Q: The target is a MarR family protein from Corynebacterium, with a proline sitting in the middle of the binder's footprint. The binder is a 79-residue helical minibinder.

Target sequence: MSIRAVAWVSDEVDDISPTERAVLYFLADKARDHSGTQQAWPSTVFMADRLGMNRSTVQRSIKKLRDSGLIVRGDQSLVARRGGGRRPVVWALNVPSKPQGE

Starting binder: MSRRERLRREIADLRGERIRSALGVEVVGRSVRAAPRAGRQSEGEIRADRAMLARYARATPRRAREIEREIRRLRRELA

Structure prediction before any mutation:
């Protein structure tokens, strides 16, 4: 968990829908620091279950967050390959280095 | 790190997750209440956001109960 990333989603991110904010908050809560960047890789199925959403809603929200520049693809090597399944996508959160003031 | 220390850290992490999950519902709730006032939403979008919040709020207690059960299990392993 990154305290700065959670605070950023809560207090500084504007112009996203409540659904998109729920997804972004979930990513921020799961994010860990890797090489100076907050990165998380929860699967869309996992997010859907925890957020009470269907998977397509999670996928659309992720696309919108990426299109808005709030997240980008992170270091995909952070996820070890597992037999019988696809690896989840690694997302990097574009958290500002300093809090954005009022 | 010893097995006992690992179990204590896992318990602390689960307690943190429970707290932050509840805060997430509050954060999103503020967003749901604010969005109609910004003039960005139709009536259908407002209803959809409220329905989403209700589902999210219901899913969070289920995870909290799972966390509580796991903490109890880990505490027994520390005994």
């Amino acid at each position: 968990m990154s305290i700065r990333a959670v605070a950023w989603v809560s207090d500084e991110v504007d112009d996203i829908s409540p659904t998109e904010r729920a997804v972004l908050y979930f990513l921020a809560d799961k994010a860990r620091d890797h090489s100076g960047t907050q990165q998380a890789w929860p699967s869309t199925v996992f997010m859907a279950d925890r957020l009470g959403m269907n998977r397509s809603t999670v996928q659309r929200s992720i696309k919108k967050l990426r299109d808005s520049g709030l997240i980008v693809r992170g270091d995909q090597s952070l996820v070890a390959r597992r037999g019988g399944g696809r690896r989840p996508v690694v997302w990097a959160l574009n958290v500002p280095s300093k809090p954005q003031g009022e | 790190m010893s097995r006992r220390e690992r179990l204590r850290r896992e318990i602390a992490d689960l307690r943190g997750e429970r707290i932050r999950s509840a805060l997430g519902v509050e954060v999103v709730g503020r967003s749901v209440r604010a969005a109609p006032r910004a003039g960005r939403q139709s009536e259908g979008e407002i209803r959809a956001d409220r329905a989403m919040l209700a589902r999210y709020a219901r899913a969070t207690p289920r995870r909290a109960r799972e966390i509580e059960r796991e903490i109890r299990r880990l505490r027994r392993e520390l005994a």

How does the binder meet that proline and its surroundings?

A: Target Pro18 lies against binder Val28, Ser31 and Val32 from the first helix, and Asp49 and Met52 from the second. The site also offers the target's Ala22, Tyr25 and Leu51, and its charged Asp29, Lys30 and Arg50. Every structure and binding outcome here comes from computation, and none is measured.

Q: What happens with glutamine in place of Arg9, in the binder's first helix?

A: Arg9 makes no lasting contact with the target. Predicted binding is essentially unchanged, so the starting design remains the running best. The glutamine does not engage the target either.

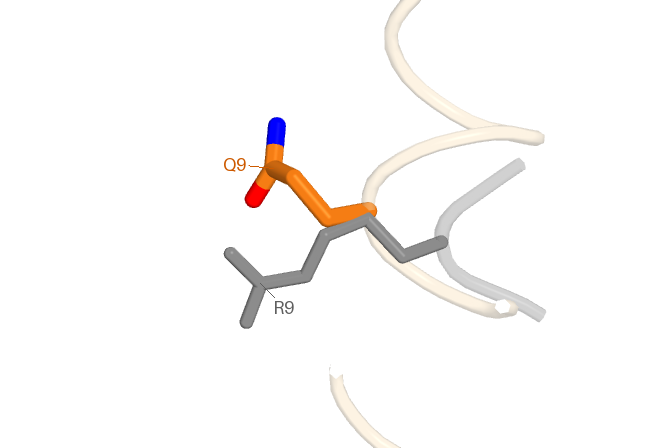
Glutamine in place of Arg9, with the old side chain gray and the new one orange; target residues, blue in close-ups, are too distant to appear here. The close-ups each come from a single predicted structure, whose polar contacts are dashed; the text counts only contacts that most of the models share.

Q: And glutamate in place of Leu23, with glutamine in place of Ala35?

A: Both are in the first helix, where Leu23 grazes target Tyr25 and Ala35 grazes target Pro18. Predicted binding is greatly reduced, and the mutant cannot be reliably placed on the target. A charge and a longer polar side chain may be poor neighbours for those rings, though their effects cannot be separated.

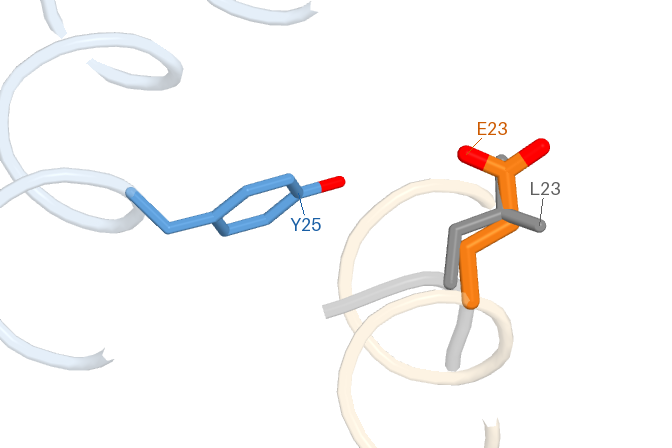
Glutamate in place of Leu23, overlaid on the earlier pose beside target Tyr25.

Q: What about valine in place of Arg20 and tyrosine in place of Ser31?

A: Arg20, in the first helix, forms a salt bridge with target Asp29, rests against target Met1 and has a backbone hydrogen bond to target Tyr25. Ser31 touches target Pro18. This pair sharply reduces predicted binding, leaving no dependable bound arrangement. Valine cannot supply the salt bridge, and tyrosine may crowd the proline; either could be responsible.

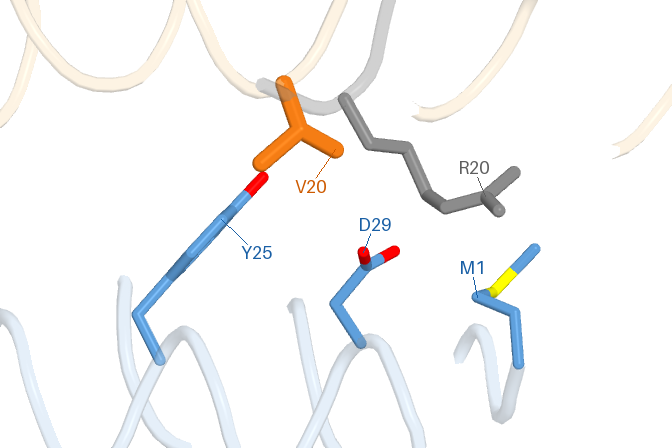
Valine in place of Arg20, superimposed on the earlier pose with target Met1, Tyr25 and Asp29.

Q: How does lysine in place of Arg18 fare, together with valine in place of Ile71?

A: These binder residues, in the first and second helix respectively, have no stable target partner. Predicted binding is improved, and this mutant becomes the running best. The new side chains also lack partners, but binder Gly24 gains a backbone hydrogen bond to target Tyr25. The helix may settle a little differently, although no direct contact of either mutation explains the gain.

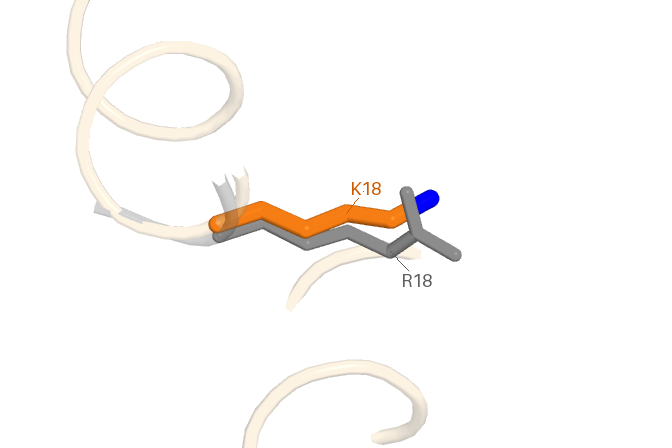
Lysine in place of binder Arg18, with no target residue near enough to draw.

Q: From there, what do phenylalanine in place of Asp49 and threonine in place of Arg55 do?

A: In the binder's second helix, Asp49 leans on target Pro18, while Arg55 touches target Gly52 and hydrogen-bonds to its backbone. Predicted binding is much reduced, and no convincing complex emerges. Phenylalanine may be too bulky beside the proline, and threonine is probably too short to reach the glycine.

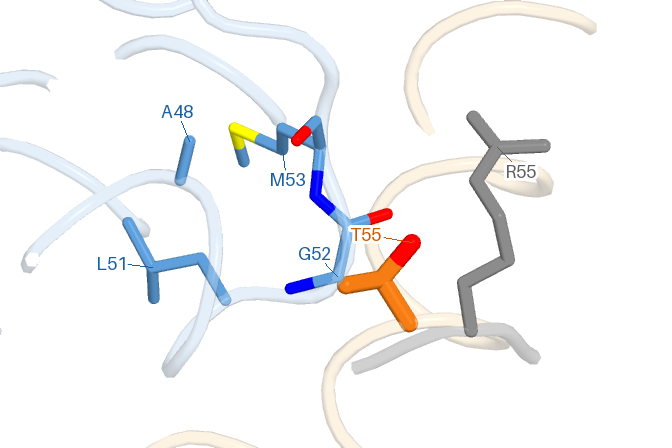
Threonine in place of Arg55, laid over the earlier pose near target Ala48, Leu51, Gly52 and Met53.

Q: Suppose valine in place of Arg20 is paired with phenylalanine in place of Gly24?

A: Arg20 contacts target Met1 and Asp29, and both binder residues, a helical turn apart, have backbone hydrogen bonds to target Tyr25. The result is a large reduction in predicted binding, with the binder's position uncertain. Besides removing the positive charge, this mutant puts a ring where glycine probably lets the helix approach the target closely.

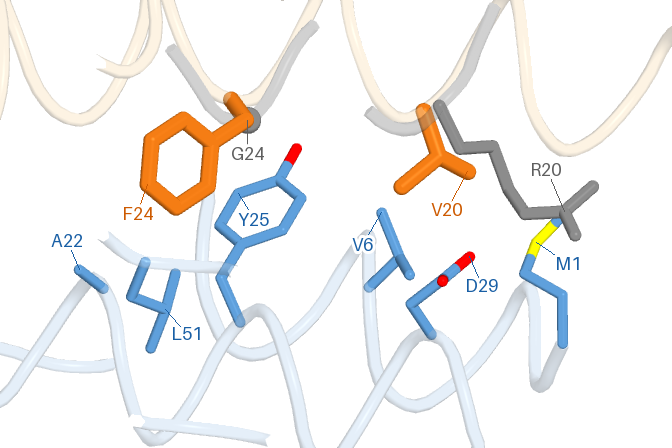
Valine in place of Arg20 and phenylalanine in place of Gly24, with target residues including Met1, Tyr25 and Asp29.

Q: What of asparagine in place of both Arg20 and Ser31?

A: Arg20 pairs with target Asp29, and Ser31 sits against target Pro18. Predicted binding is strongly reduced, and the mutant finds no reliable docking position. Asparagine is polar but lacks arginine's reach and charge, and it is larger than serine, so either site could suffer.

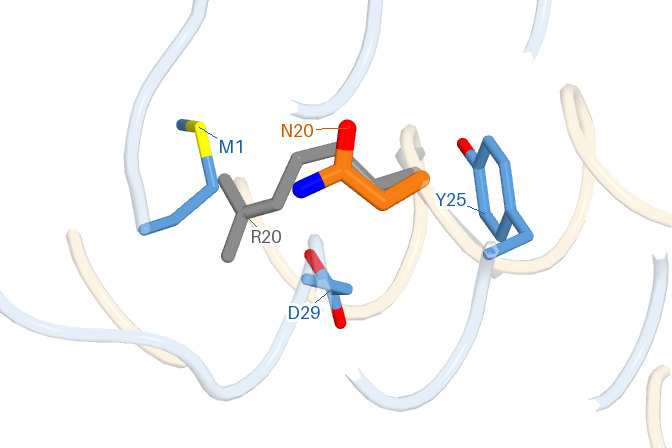
Asparagine in place of Arg20, overlaid on the earlier pose with target Met1, Tyr25 and Asp29.

Q: And glutamate in place of Pro36, with arginine in place of Glu43?

A: Neither Pro36 in the binder's first helix nor Glu43 in its second keeps contact with the target. Predicted binding is improved, and both mutations join the running best. The new residues stay off the interface, and the hydrogen bond from binder Gly24 disappears, so the contacts do not explain the result. Removing proline might steady the helix, but the charge changes could matter too.

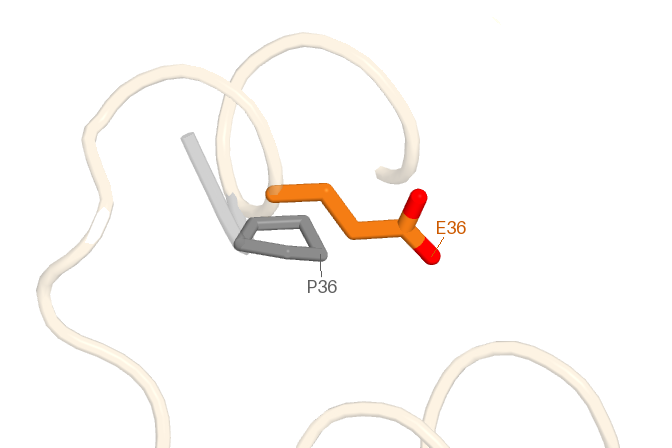
Glutamate in place of Pro36, with no target residue within drawing range.

Q: On this background, what does glutamine in place of Arg9 do?

A: Arg9 still has no regular partner on the target. Again predicted binding is about unchanged, and the running best keeps its arginine. Glutamine gains no contact, suggesting that this charge matters little to the interface.

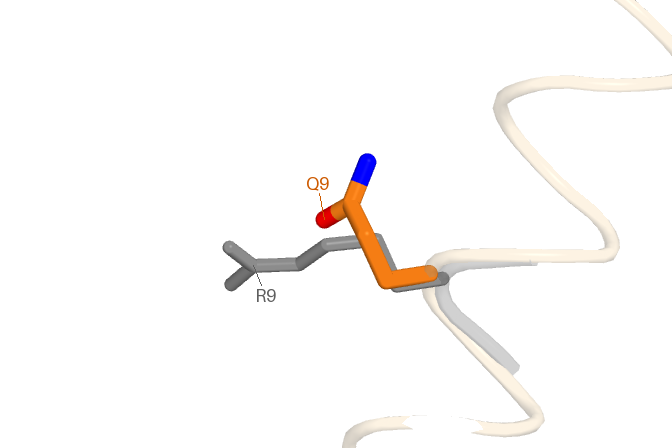
Glutamine in place of Arg9, with no target residue close enough to show.

Q: What follows from asparagine in place of Arg20 and tryptophan in place of Gly24?

A: Arg20 engages target Met1, Tyr25 and Asp29, while Gly24 now only brushes that tyrosine. Predicted binding is greatly reduced, without a trustworthy model of the complex. A missing salt bridge and crowding by tryptophan are both plausible causes, so this does not establish that glycine itself is required.

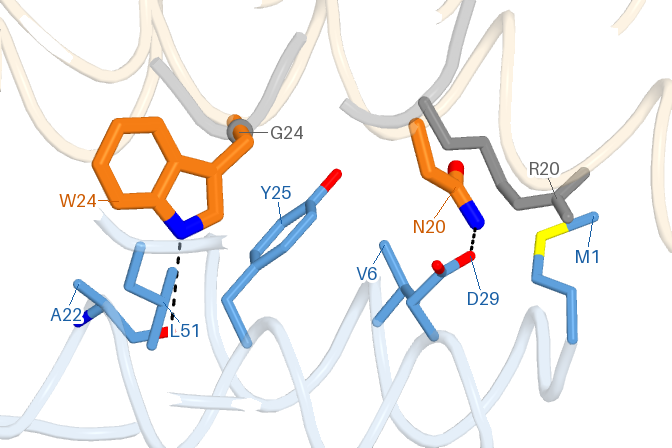
Asparagine in place of Arg20 and tryptophan in place of Gly24, with target residues including Ala22, Tyr25 and Asp29.

Q: In the second helix, how about methionine in place of Tyr56 and asparagine in place of Ala59?

A: Tyr56 rests on target Ala22 and Leu51, and Ala59 skims the target from Asp49 to Gly52. Here predicted binding is reduced. Methionine keeps the tyrosine's partners, asparagine hydrogen-bonds to the backbone of target Arg50, and binder Gly24 regains its bond to target Tyr25. However, binder Val28 loses target Pro18, and binder Met52 loses target Met53. The added hydrogen bonds seem not to compensate for looser nonpolar packing.

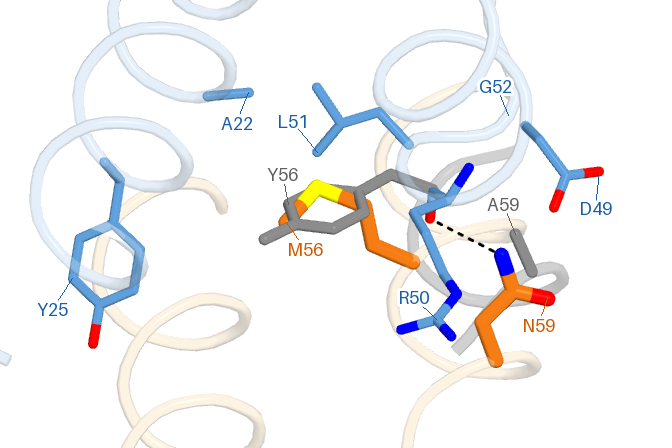
Methionine in place of Tyr56 and asparagine in place of Ala59, with target residues including Ala22, Arg50 and Leu51.

Q: What about tyrosine in place of Val28, alone?

A: Val28 nestles against target Pro18 and Ala22. This single mutation reduces predicted binding severely, and the binder has no well-defined placement. Those small target side chains suit a compact nonpolar partner, and there is probably no room for a tyrosine ring.

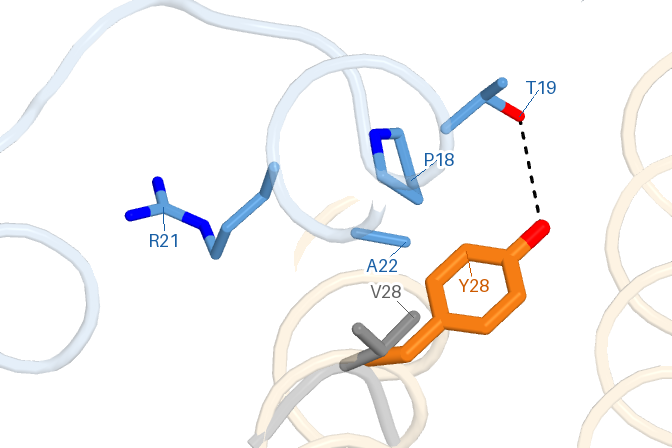
Tyrosine in place of Val28, beside target Pro18, Thr19, Arg21 and Ala22.

Q: And serine in place of Ala35, with lysine in place of Arg63?

A: Ala35 lightly touches target Pro18, and Arg63, in the second helix, lies against target Arg50 despite their shared positive charge. Predicted binding is reduced, so neither mutation is kept. Serine and lysine reproduce those contacts, like-charge pairing included, which leaves the loss unexplained.

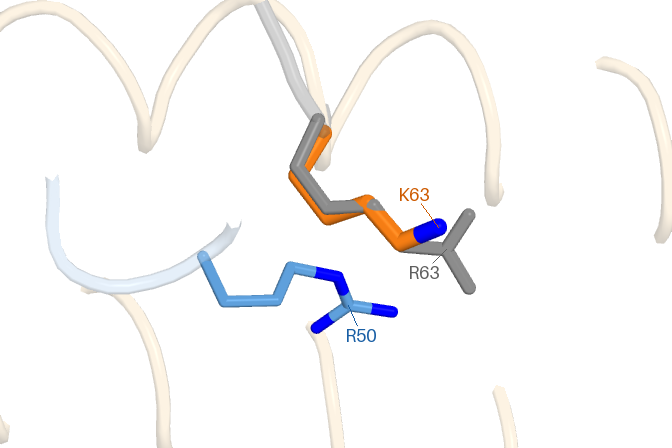
Lysine in place of Arg63, next to target Arg50.

Q: What does alanine in place of Pro61 do?

A: Pro61 lies in the binder's second helix, without a persistent target contact. Predicted binding is improved, making this mutant the running best. Alanine adds no contact, so the benefit is probably indirect: proline lacks the backbone amide hydrogen used in helical hydrogen bonding, and alanine may firm up the helix carrying binder Tyr56 and Arg63.

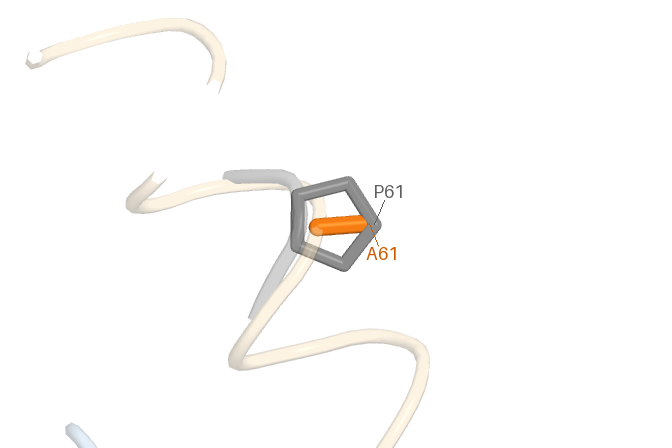
Alanine in place of Pro61, with the target too far away to draw.

Q: How about isoleucine in place of Val27 and asparagine in place of Asp49?

A: Binder Val27, in the first helix, meets target Ser10, and binder Asp49 meets target Pro18. Predicted binding is effectively unchanged, and the running best stands. Both contacts persist, isoleucine also reaches target Tyr25, and binder Arg30 gains a hydrogen bond to target Ser10. Similar shapes appear tolerated, but extra contacts need not bring a gain.

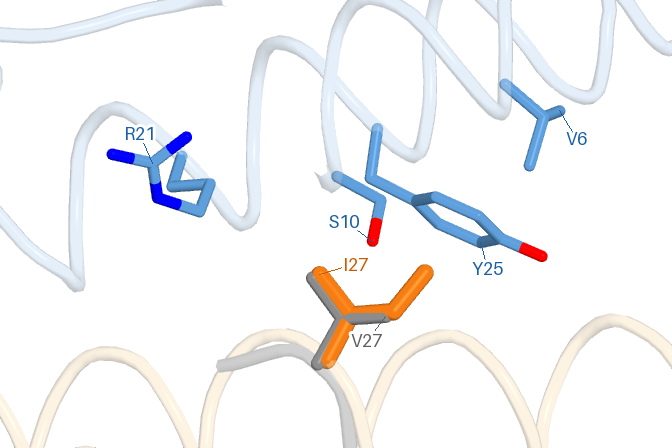
Isoleucine in place of Val27, with target Val6, Ser10, Arg21 and Tyr25.

Q: What happens with tryptophan in place of Arg20 and isoleucine in place of Tyr56?

A: Arg20 reaches target Met1, Tyr25 and Asp29, while Tyr56 covers target Ala22 and Leu51. Predicted binding is reduced by a wide margin. Tryptophan keeps the backbone hydrogen bond and lies against target Met1, Ile3 and Val6, but the salt bridge is gone. Isoleucine retains only target Leu51, and binder Val28 slips off target Pro18. The new nonpolar contacts apparently cannot offset these losses.

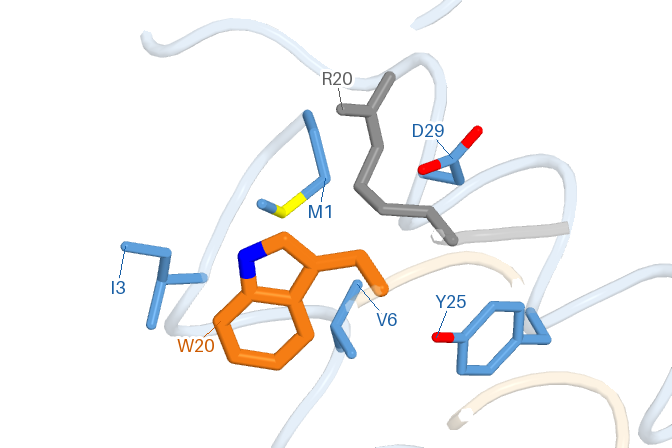
Tryptophan in place of Arg20, among target Met1, Ile3, Val6, Tyr25 and Asp29.

Q: And phenylalanine in place of Tyr56, with glutamine in place of Arg75?

A: Tyr56 contacts target Ala22 and Leu51; Arg75, farther along the same helix, has no consistent partner. Predicted binding is roughly unchanged, and the mutations are not carried forward. Glutamine stays off the interface, and phenylalanine keeps only target Leu51. The hydroxyl and the contact with target Ala22 therefore seem dispensable here.

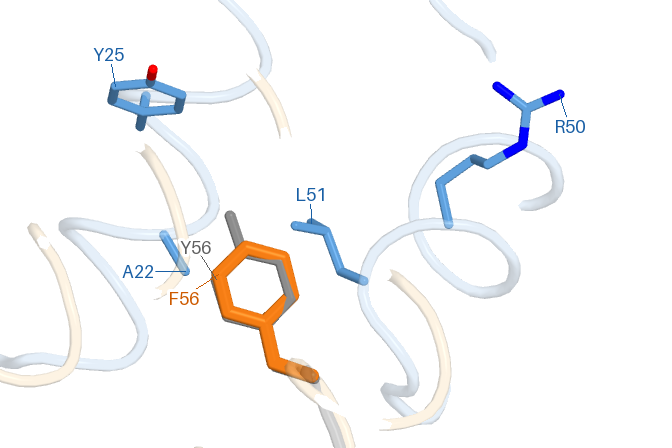
Phenylalanine in place of Tyr56, with target Ala22, Tyr25, Arg50 and Leu51.

Q: Which design is best overall?

A: It carries lysine in place of Arg18, glutamate in place of Pro36, arginine in place of Glu43, alanine in place of Pro61 and valine in place of Ile71.

Its sequence: MSRRERLRREIADLRGEKIRSALGVEVVGRSVRAAERAGRQSRGEIRADRAMLARYARATARRAREIEREVRRLRRELA

Predicted binding is greatly improved over the start, and the interface is modelled with confidence, although none of the mutated residues steadily touches the target. Binder Glu17 now pairs with target Arg50 instead of Lys30, and binder Ser31 hydrogen-bonds to target Arg21. The starting contacts of binder Arg55 with target Gly52, and binder Glu66 with target Arg50, no longer appear.

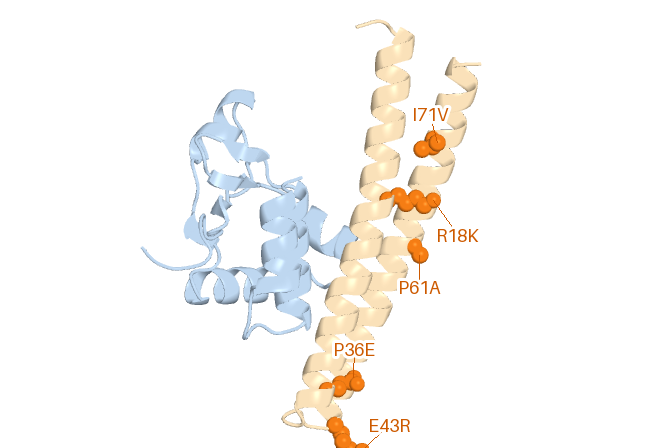
The final complex, with the target pale blue, the binder pale orange and side chains that differ from the start as orange spheres.

Q: So what does this target want from a binder?

A: The predictions favor close packing around target Pro18 and Ala22, supplied by compact binder Val28, Ser31 and Val32 alongside flexible Met52. Bulk at binder position 28 is the clearest thing to avoid. They also favor binder Arg20 reaching target Asp29: every mutant lacking it fares far worse, though each carries a second mutation. With the same caution, binder Gly24 is best kept small, Leu23 nonpolar and position 49 modest in size.

Against target Leu51, either tyrosine or phenylalanine serves at binder position 56, and giving up nonpolar packing for added hydrogen bonds looks unfavorable. Beyond that, the predictions favor preserving the contact residues and refining the helices that support them, most clearly by replacing a helical proline with alanine.